Client: Which surface of the target, a DUF6504 domain-containing protein, does this 89-residue minibinder cover?

Target: MDKKEKFVSESITPVTGTFDTGAMARGEPGLPAQFVWRETKYSVTKILDKWKESSPCKSGGKEKYVRKHWYKIETKSGEIMNIYFERKSLPRGQRKIRWWLYSIIEE

Starting binder: SKKAMIKLIKKMKKKIKSLIKLIKKLSDKYDDELDDIDIFVDELTGDDDDDDDDDDLENFSEAALAYIINFFSVMLFKLSNILKKVLNQ

Structure prediction before any mutation:
């Protein structure tokens, strides 16, 4: 039972048209069912866990600012990946990179 | 047609952005929800407020374009309801 987490911290490219628009309509990120990492396309078959990472709210009177939405997923190829959506919008660069592969869990 | 769908998506996107801006001028109560809508419409079209043309939309199938149109319709309805609440407070 010695699973190892390999840290990656690289962006991924969602496959256009595979976003979960139902989740978006509920105010959640639309986890893409397919994405590309290092020129390989991956398909999400299971969401094993999800959680939110918040930071302290400052001015503006809101209690907390959700910064990242995390997803532990299983791919069709069997990889277990921790990916996240970076919610805070910094309008630098035309296509803000919002989806990141944080780590891969190896068996 | 595909060209007609793309034209409609662009028009809806402009309206969505305009409504978000208007509501934010009138109230800060809905900023989180408005920010979500703003982000999601950009993600679906692959555009991040850059001076990009509409070439990205040309790469979508008609089914994908219809999917986007449906989602934008839902967002416009949601924004209209928020605006109504803000104006009736």
């Amino acid at each position: 039972m010695d699973k190892k987490e390999k840290f990656v911290s690289e962006s991924i490219t969602p496959v256009t048209g595979t976003f979960d628009t139902g989740a978006m309509a509920r105010g959640e990120p639309g986890l893409p069912a397919q994405f590309v990492w290092r020129e390989t396309k991956y398909s999400v078959t299971k969401i094993l866990d999800k959680w939110k990472e918040s930071s302290p709210c400052k001015s503006g009177g809101k209690e907390k600012y959700v910064r990242k939405h995390w997803y532990k997923i299983e791919t069709k190829s069997g990889e277990i990946m921790n990916i996240y959506f970076e919610r805070k919008s910094l309008p630098r660069g035309q296509r803000k990179i919002r989806w990141w592969l944080y780590s891969i869990i190896e068996e | 047609s595909k060209k007609a769908m793309i034209k409609l998506i662009k028009k809806m996107k402009k309206k969505i952005k305009s409504l978000i801006k208007l509501i934010k001028k009138l109230s800060d109560k809905y900023d989180d929800e408005l920010d979500d809508i703003d982000i999601f419409v950009d993600e679906l079209t692959g555009d991040d407020d850059d001076d990009d043309d509409d070439d990205d939309l040309e790469n979508f199938s008609e089914a994908a374009l219809a999917y986007i149109i449906n989602f934008f319709s839902v967002m416009l309805f949601k924004l209209s309801n928020i605006l109504k609440k803000v104006l009736n407070q």

Consultant: It covers a largely nonpolar stretch of loop and helix, including target F19, T21, M24, A25 and P29, and reaches W99 and the basic R87, K96 and R98. Binder helices 2 and 4 supply most of the contacts. All structures and binding outcomes here are computed estimates, untested by experiment.

Client: Each round modifies the working design, the best so far. We begin with I39Y in helix 2, where isoleucine rests against target R98. What happens?

Consultant: Predicted binding is weaker, and no reliable binding pose emerges. The larger ring may fit poorly beside the arginine. We keep isoleucine.

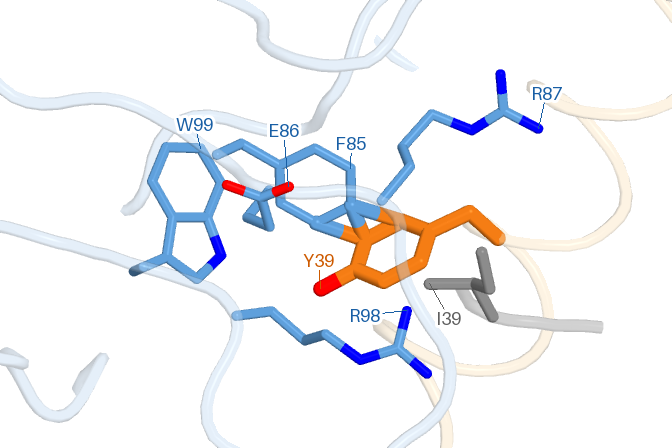
I39Y near target F85, R87 and R98, with the old side chain gray, the new one orange and target residues blue. The close-ups each come from a single predicted structure, whose polar contacts are dashed; the text counts only contacts that most of the models share.

Client: Binder L44, on the same helix, touches target F19, T21 and M24. What about L44F?

Consultant: It comes out behind in the prediction and is dropped. Its placement is uncertain, but this patch may accommodate leucine more easily than a rigid ring.

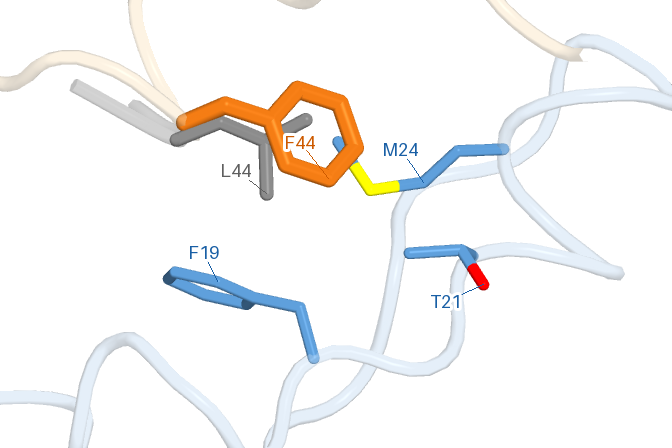
L44F beside target F19, T21 and M24.

Client: And F40L? That helix 2 phenylalanine lies against target M24, G27, E28 and P29.

Consultant: Predicted affinity is lower, with no dependable pose. Leucine probably covers this surface less well than a flat ring, so phenylalanine stays.

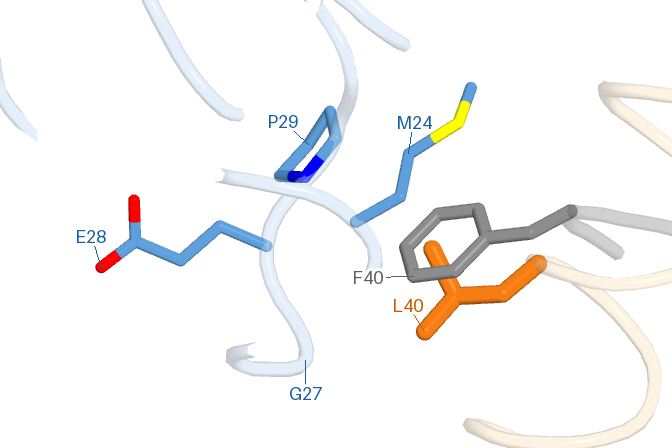
F40L with target M24, G27, E28 and P29.

Client: In helix 4, Y67K replaces a tyrosine that leans on target T21. How does it fare?

Consultant: It comes out ahead in the prediction and joins the working design. Lysine only grazes T21, so the contacts don't explain the gain. Perhaps the ring was awkward there.

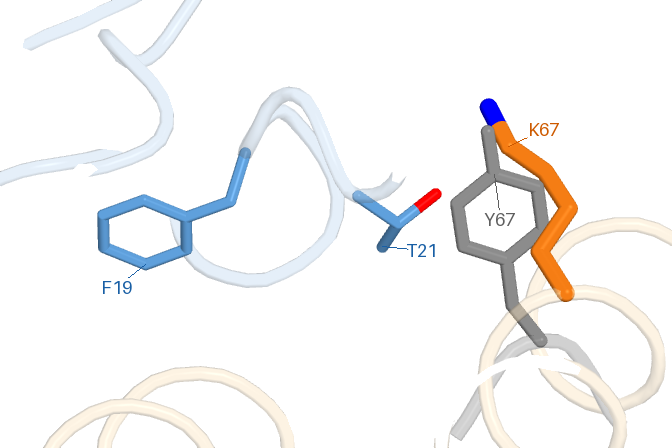
Y67K beside target F19 and T21.

Client: What about I39Q+D48E? Binder I39 now touches target F85 and R98, while the binder's loop residue D48 brushes target K96.

Consultant: The pair is predicted to be harmful and is set aside. The binder cannot be placed reliably. Losing isoleucine's nonpolar contact could matter, but neither substitution is isolated.

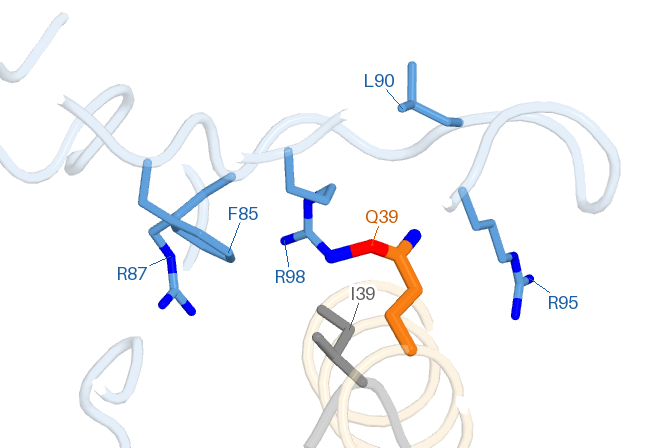
I39Q among target F85, R87 and R98.

Client: F40V+K78M changes the ring lying on target M24, E28 and P29, and a helix 4 lysine just reaching target A25. The result?

Consultant: Predicted binding is much weaker, without a trustworthy pose, and neither is kept. Valine is probably too small to replace the ring, though the methionine may contribute.

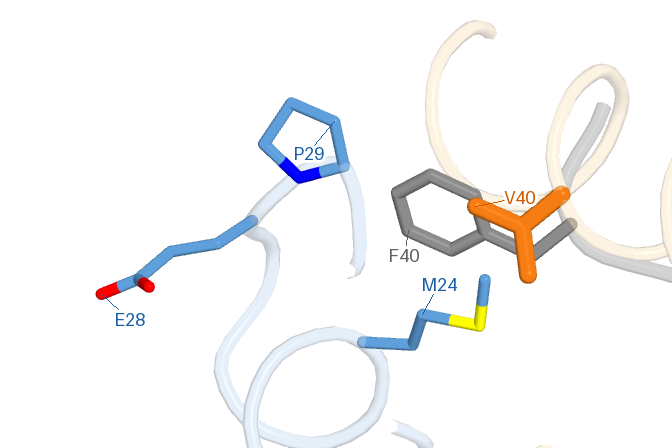
F40V with target M24, E28 and P29.

Client: Binder E43, in helix 2, touches target F19 and hydrogen-bonds to W99. Binder L44 sits on target F19, T21 and M24. What does E43A+L44E do?

Consultant: It comes out behind in the prediction, so both are discarded. Alanine touches target F19 and M24, while the new glutamate contacts target G17 and F19 and hydrogen-bonds to their backbone. Those bonds may not repay the cost of putting a charge on a nonpolar patch and losing the bond to W99.

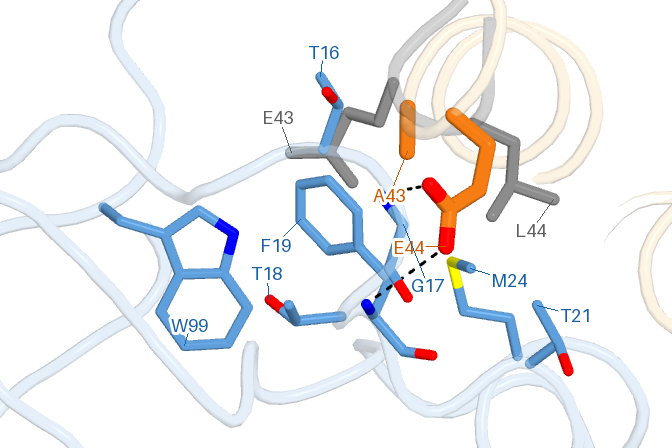
E43A+L44E near target G17, F19, M24 and W99.

Client: How about F40L+D49Y? The ring covers target M24, E28 and P29, and binder loop residue D49 forms a salt bridge with target K96.

Consultant: Predicted affinity is far lower, and we keep neither. No clear pose emerges. F40L was already unfavorable alone, and removing a salt bridge may compound that.

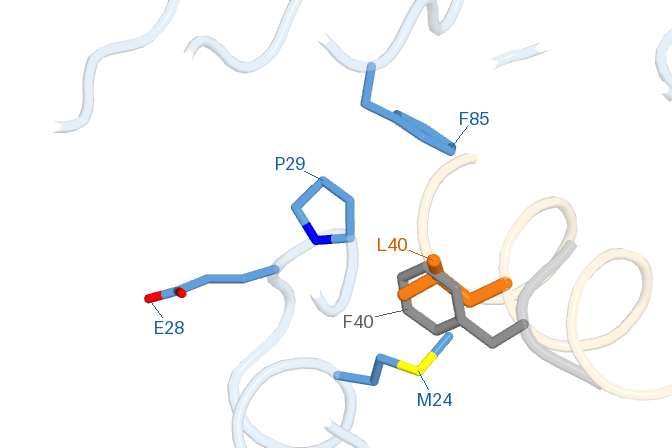
F40L beside target M24, E28, P29 and F85.

Client: And F40L+E43D, changing that same ring along with the glutamate that meets target F19 and W99?

Consultant: This pair comes out far behind in the prediction and is dropped too. Its pose is unresolved. Besides the missing ring, the shorter aspartate might fail to reach W99.

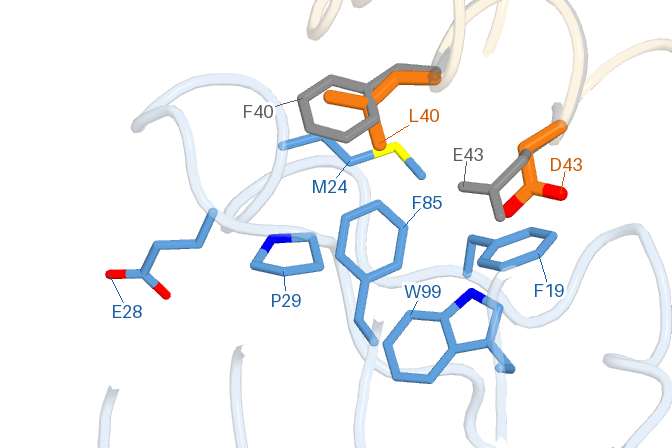
F40L+E43D laid onto the earlier design's pose, near target F19, M24, P29 and W99.

Client: What does F40Y do at that site on target M24, E28 and P29?

Consultant: Predicted binding is stronger, and the working design takes the tyrosine. It preserves those contacts and adds hydrogen bonds to the backbone of target G27 and E28. The likely advantage is a ring that still covers the surface while its hydroxyl engages the loop's polar backbone.

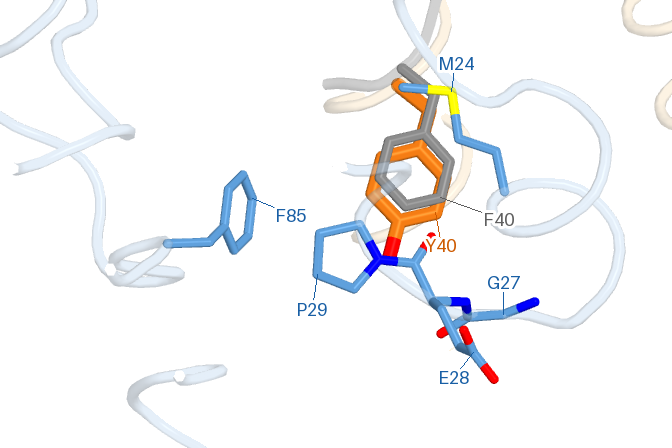
F40Y with target M24, G27, E28 and P29.

Client: In G46Q+A64L, the loop glycine has no steady target contact, and the helix 4 alanine skims target G17. What follows?

Consultant: Together they are predicted to be helpful, and both carry forward. Glutamine touches and hydrogen-bonds to target T16, while leucine settles against G17. Binder M75 gains contact with target A25, although binder Y40 loses its bond to target G27. The longer side chains plausibly fill unused space, but their contributions cannot be separated.

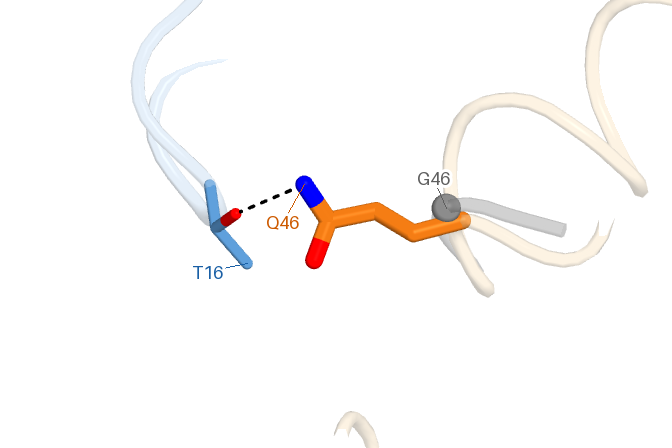
G46Q beside target T16.

Client: Binder F71, in helix 4, rests on target M24 and A25. Does F71L matter?

Consultant: It is predicted to be harmless but offers no gain, so phenylalanine remains. Leucine touches target T21, M24 and A25. Binder Y40 gains contact with target G27, while binder M75 loses target A25. Either hydrophobic side chain seems adequate here.

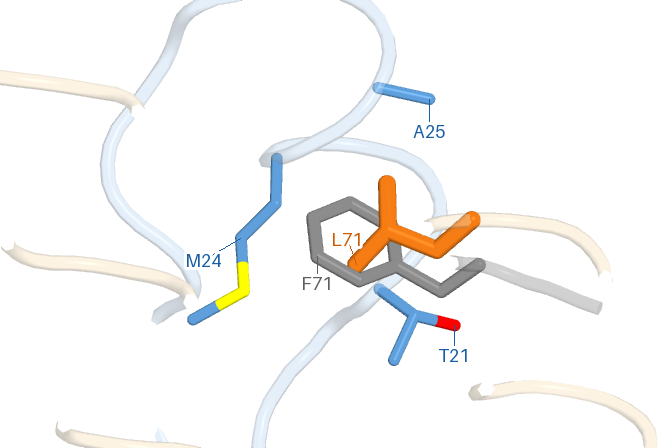
F71L with target T21, M24 and A25.

Client: What about Y40D+N70V? The tyrosine covers target M24, E28 and P29 and bonds to the E28 backbone. The helix 4 asparagine has no consistent target partner.

Consultant: Predicted affinity is much lower, and the pair is rejected. There is no credible pose to inspect. Aspartate removes the ring and could repel target E28, although the valine's share is unknown.

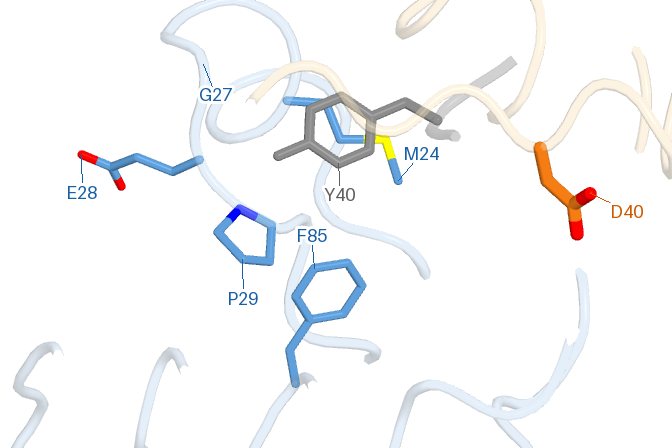
Y40D laid onto the earlier design's pose, near target M24, G27, E28 and P29.

Client: And E43Y alone, replacing the glutamate that touches target F19 and bonds to W99?

Consultant: It comes out far behind in the prediction, so glutamate stays. Tyrosine touches target F19, K96 and W99, but the hydrogen bond disappears. Binder D32 loses a backbone hydrogen bond to target R87, and binder Y40 loses contact with target E28. Target R95 gains a salt bridge with binder D42 but also sits near the like-charged binder K17. The bulky ring may be shifting the wider interface.

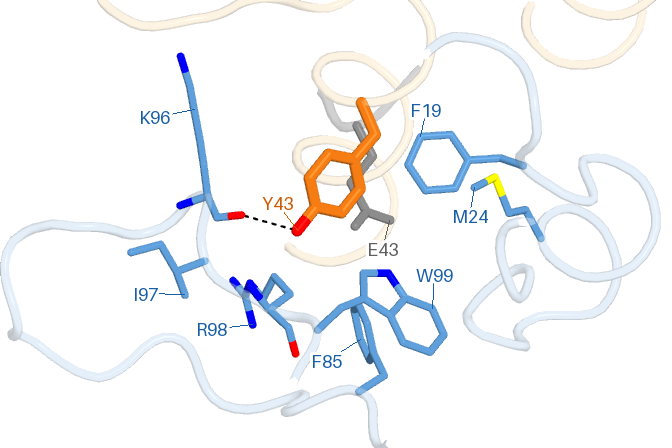
E43Y among target F19, K96 and W99.

Client: Binder D48 now lies against target K96. How does D48Q do?

Consultant: Predicted binding is essentially unchanged, and we retain aspartate. Glutamine makes the same contact, suggesting that the negative charge matters little at this loop position.

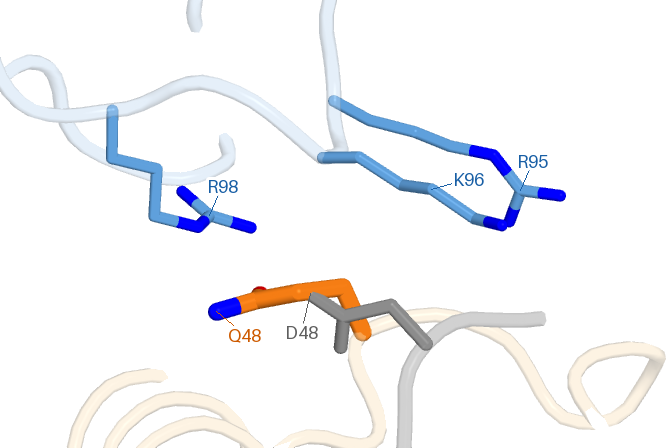
D48Q near target R95, K96 and R98.

Client: Y40V+E43Q changes the ring on target M24, E28 and P29, plus the glutamate at target F19 and W99. What happens?

Consultant: The combination is predicted to be very harmful and is not adopted. Its binding position is uncertain. Losing the ring and its backbone bond is a plausible cause, consistent with earlier rounds, but glutamine's effect isn't isolated.

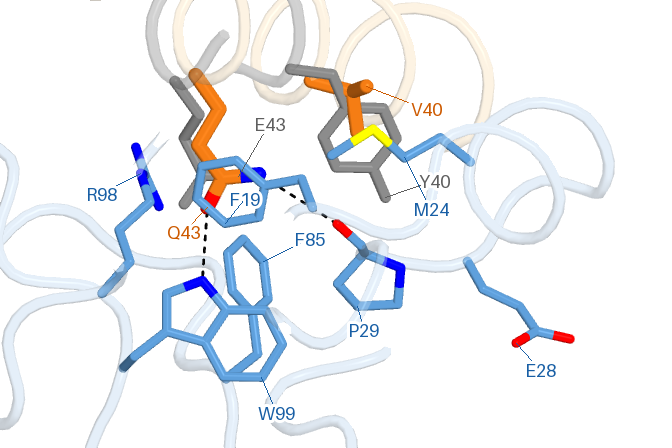
Y40V+E43Q with target F19, M24, E28, P29 and W99.

Client: Binder L64 touches target G17, while binder K67 now touches target T21 and bonds to the backbone of target F19. What about L64F+K67S?

Consultant: Predicted affinity is higher, and both enter the working design. Phenylalanine spreads across target T16, G17, F19 and T21, and serine touches and hydrogen-bonds to T21. Binder F60 also reaches G17, while binder K78 loses its bond to the target A25 backbone. A broad ring probably suits the backbone exposed at glycine, with a small neighbor leaving it room, but the credit belongs to the pair.

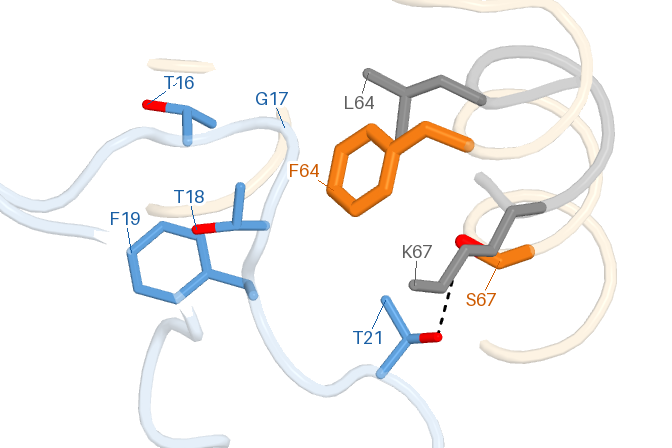
L64F+K67S beside target T16, G17, F19 and T21.

Client: And I37W+E43M? That helix 2 isoleucine makes no lasting target contact, and the glutamate still touches target F19 and bonds to W99.

Consultant: They come out about level in the prediction, so the working design stands. Tryptophan grazes target M24, and methionine touches target F19 and F85 without bonding to W99. Binder K78 regains its bond to target A25, while binder S67 loses its packing against target T21. New nonpolar contacts may offset the missing hydrogen bond.

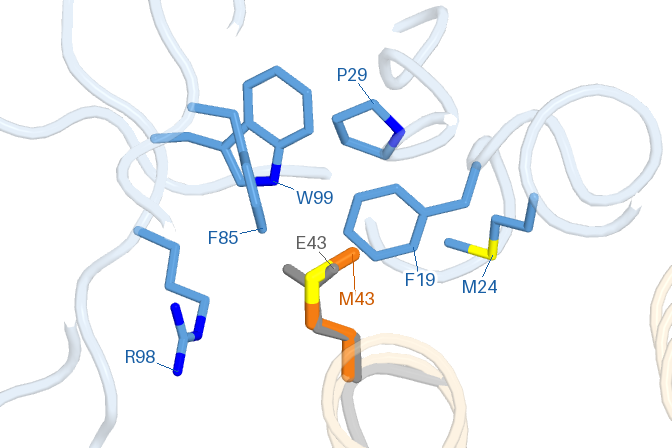
E43M near target F19, F85 and W99.

Client: Which design is best overall?

Consultant: The one carrying F40Y+G46Q+A64F+Y67S. It comes out far ahead of the start in the prediction, with a confidently modeled interface.

Final binder: SKKAMIKLIKKMKKKIKSLIKLIKKLSDKYDDELDDIDIYVDELTQDDDDDDDDDDLENFSEAFLASIINFFSVMLFKLSNILKKVLNQ

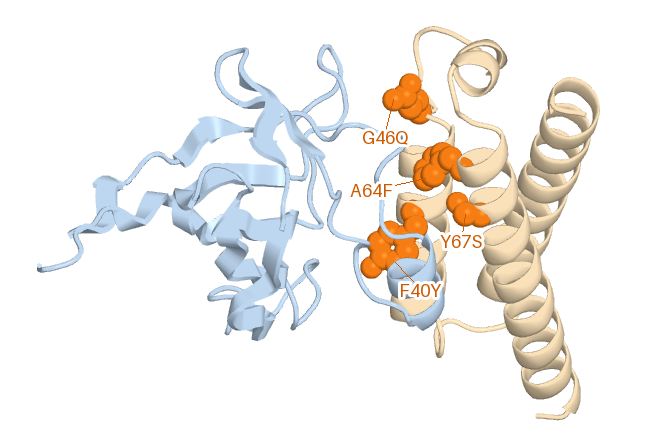
The whole final complex, with the target pale blue, the binder pale orange and side chains that differ from the start as orange spheres.

Client: So what does this target want from a binder?

Consultant: The predictions favor an aromatic ring at binder position 40, preferably tyrosine, which in the final model covers target M24 and P29 and bonds to the G27 and E28 backbone. Nearby, they favor medium-sized hydrophobic residues: binder I39 against target R98, and binder L44 against target F19, T21 and M24. Glutamate suits position 43, bonding to target W99, though methionine is tolerated alongside I37W.

Along target T16 to T21, they favor glutamine at binder position 46, phenylalanine at 64 and a small polar serine at 67, all introduced in paired substitutions. Binder position 71 accepts phenylalanine or leucine over target M24 and A25. Binder D32 and D35 form salt bridges with target K64, as binder D36 does with target R87, though no round tests them.

The predictions argue against losing the ring at binder position 40 or adding one at 39, 43 or 44. Less certainly, because the substitutions came in pairs, they also discourage a polar residue at 39 or a negative charge at 44.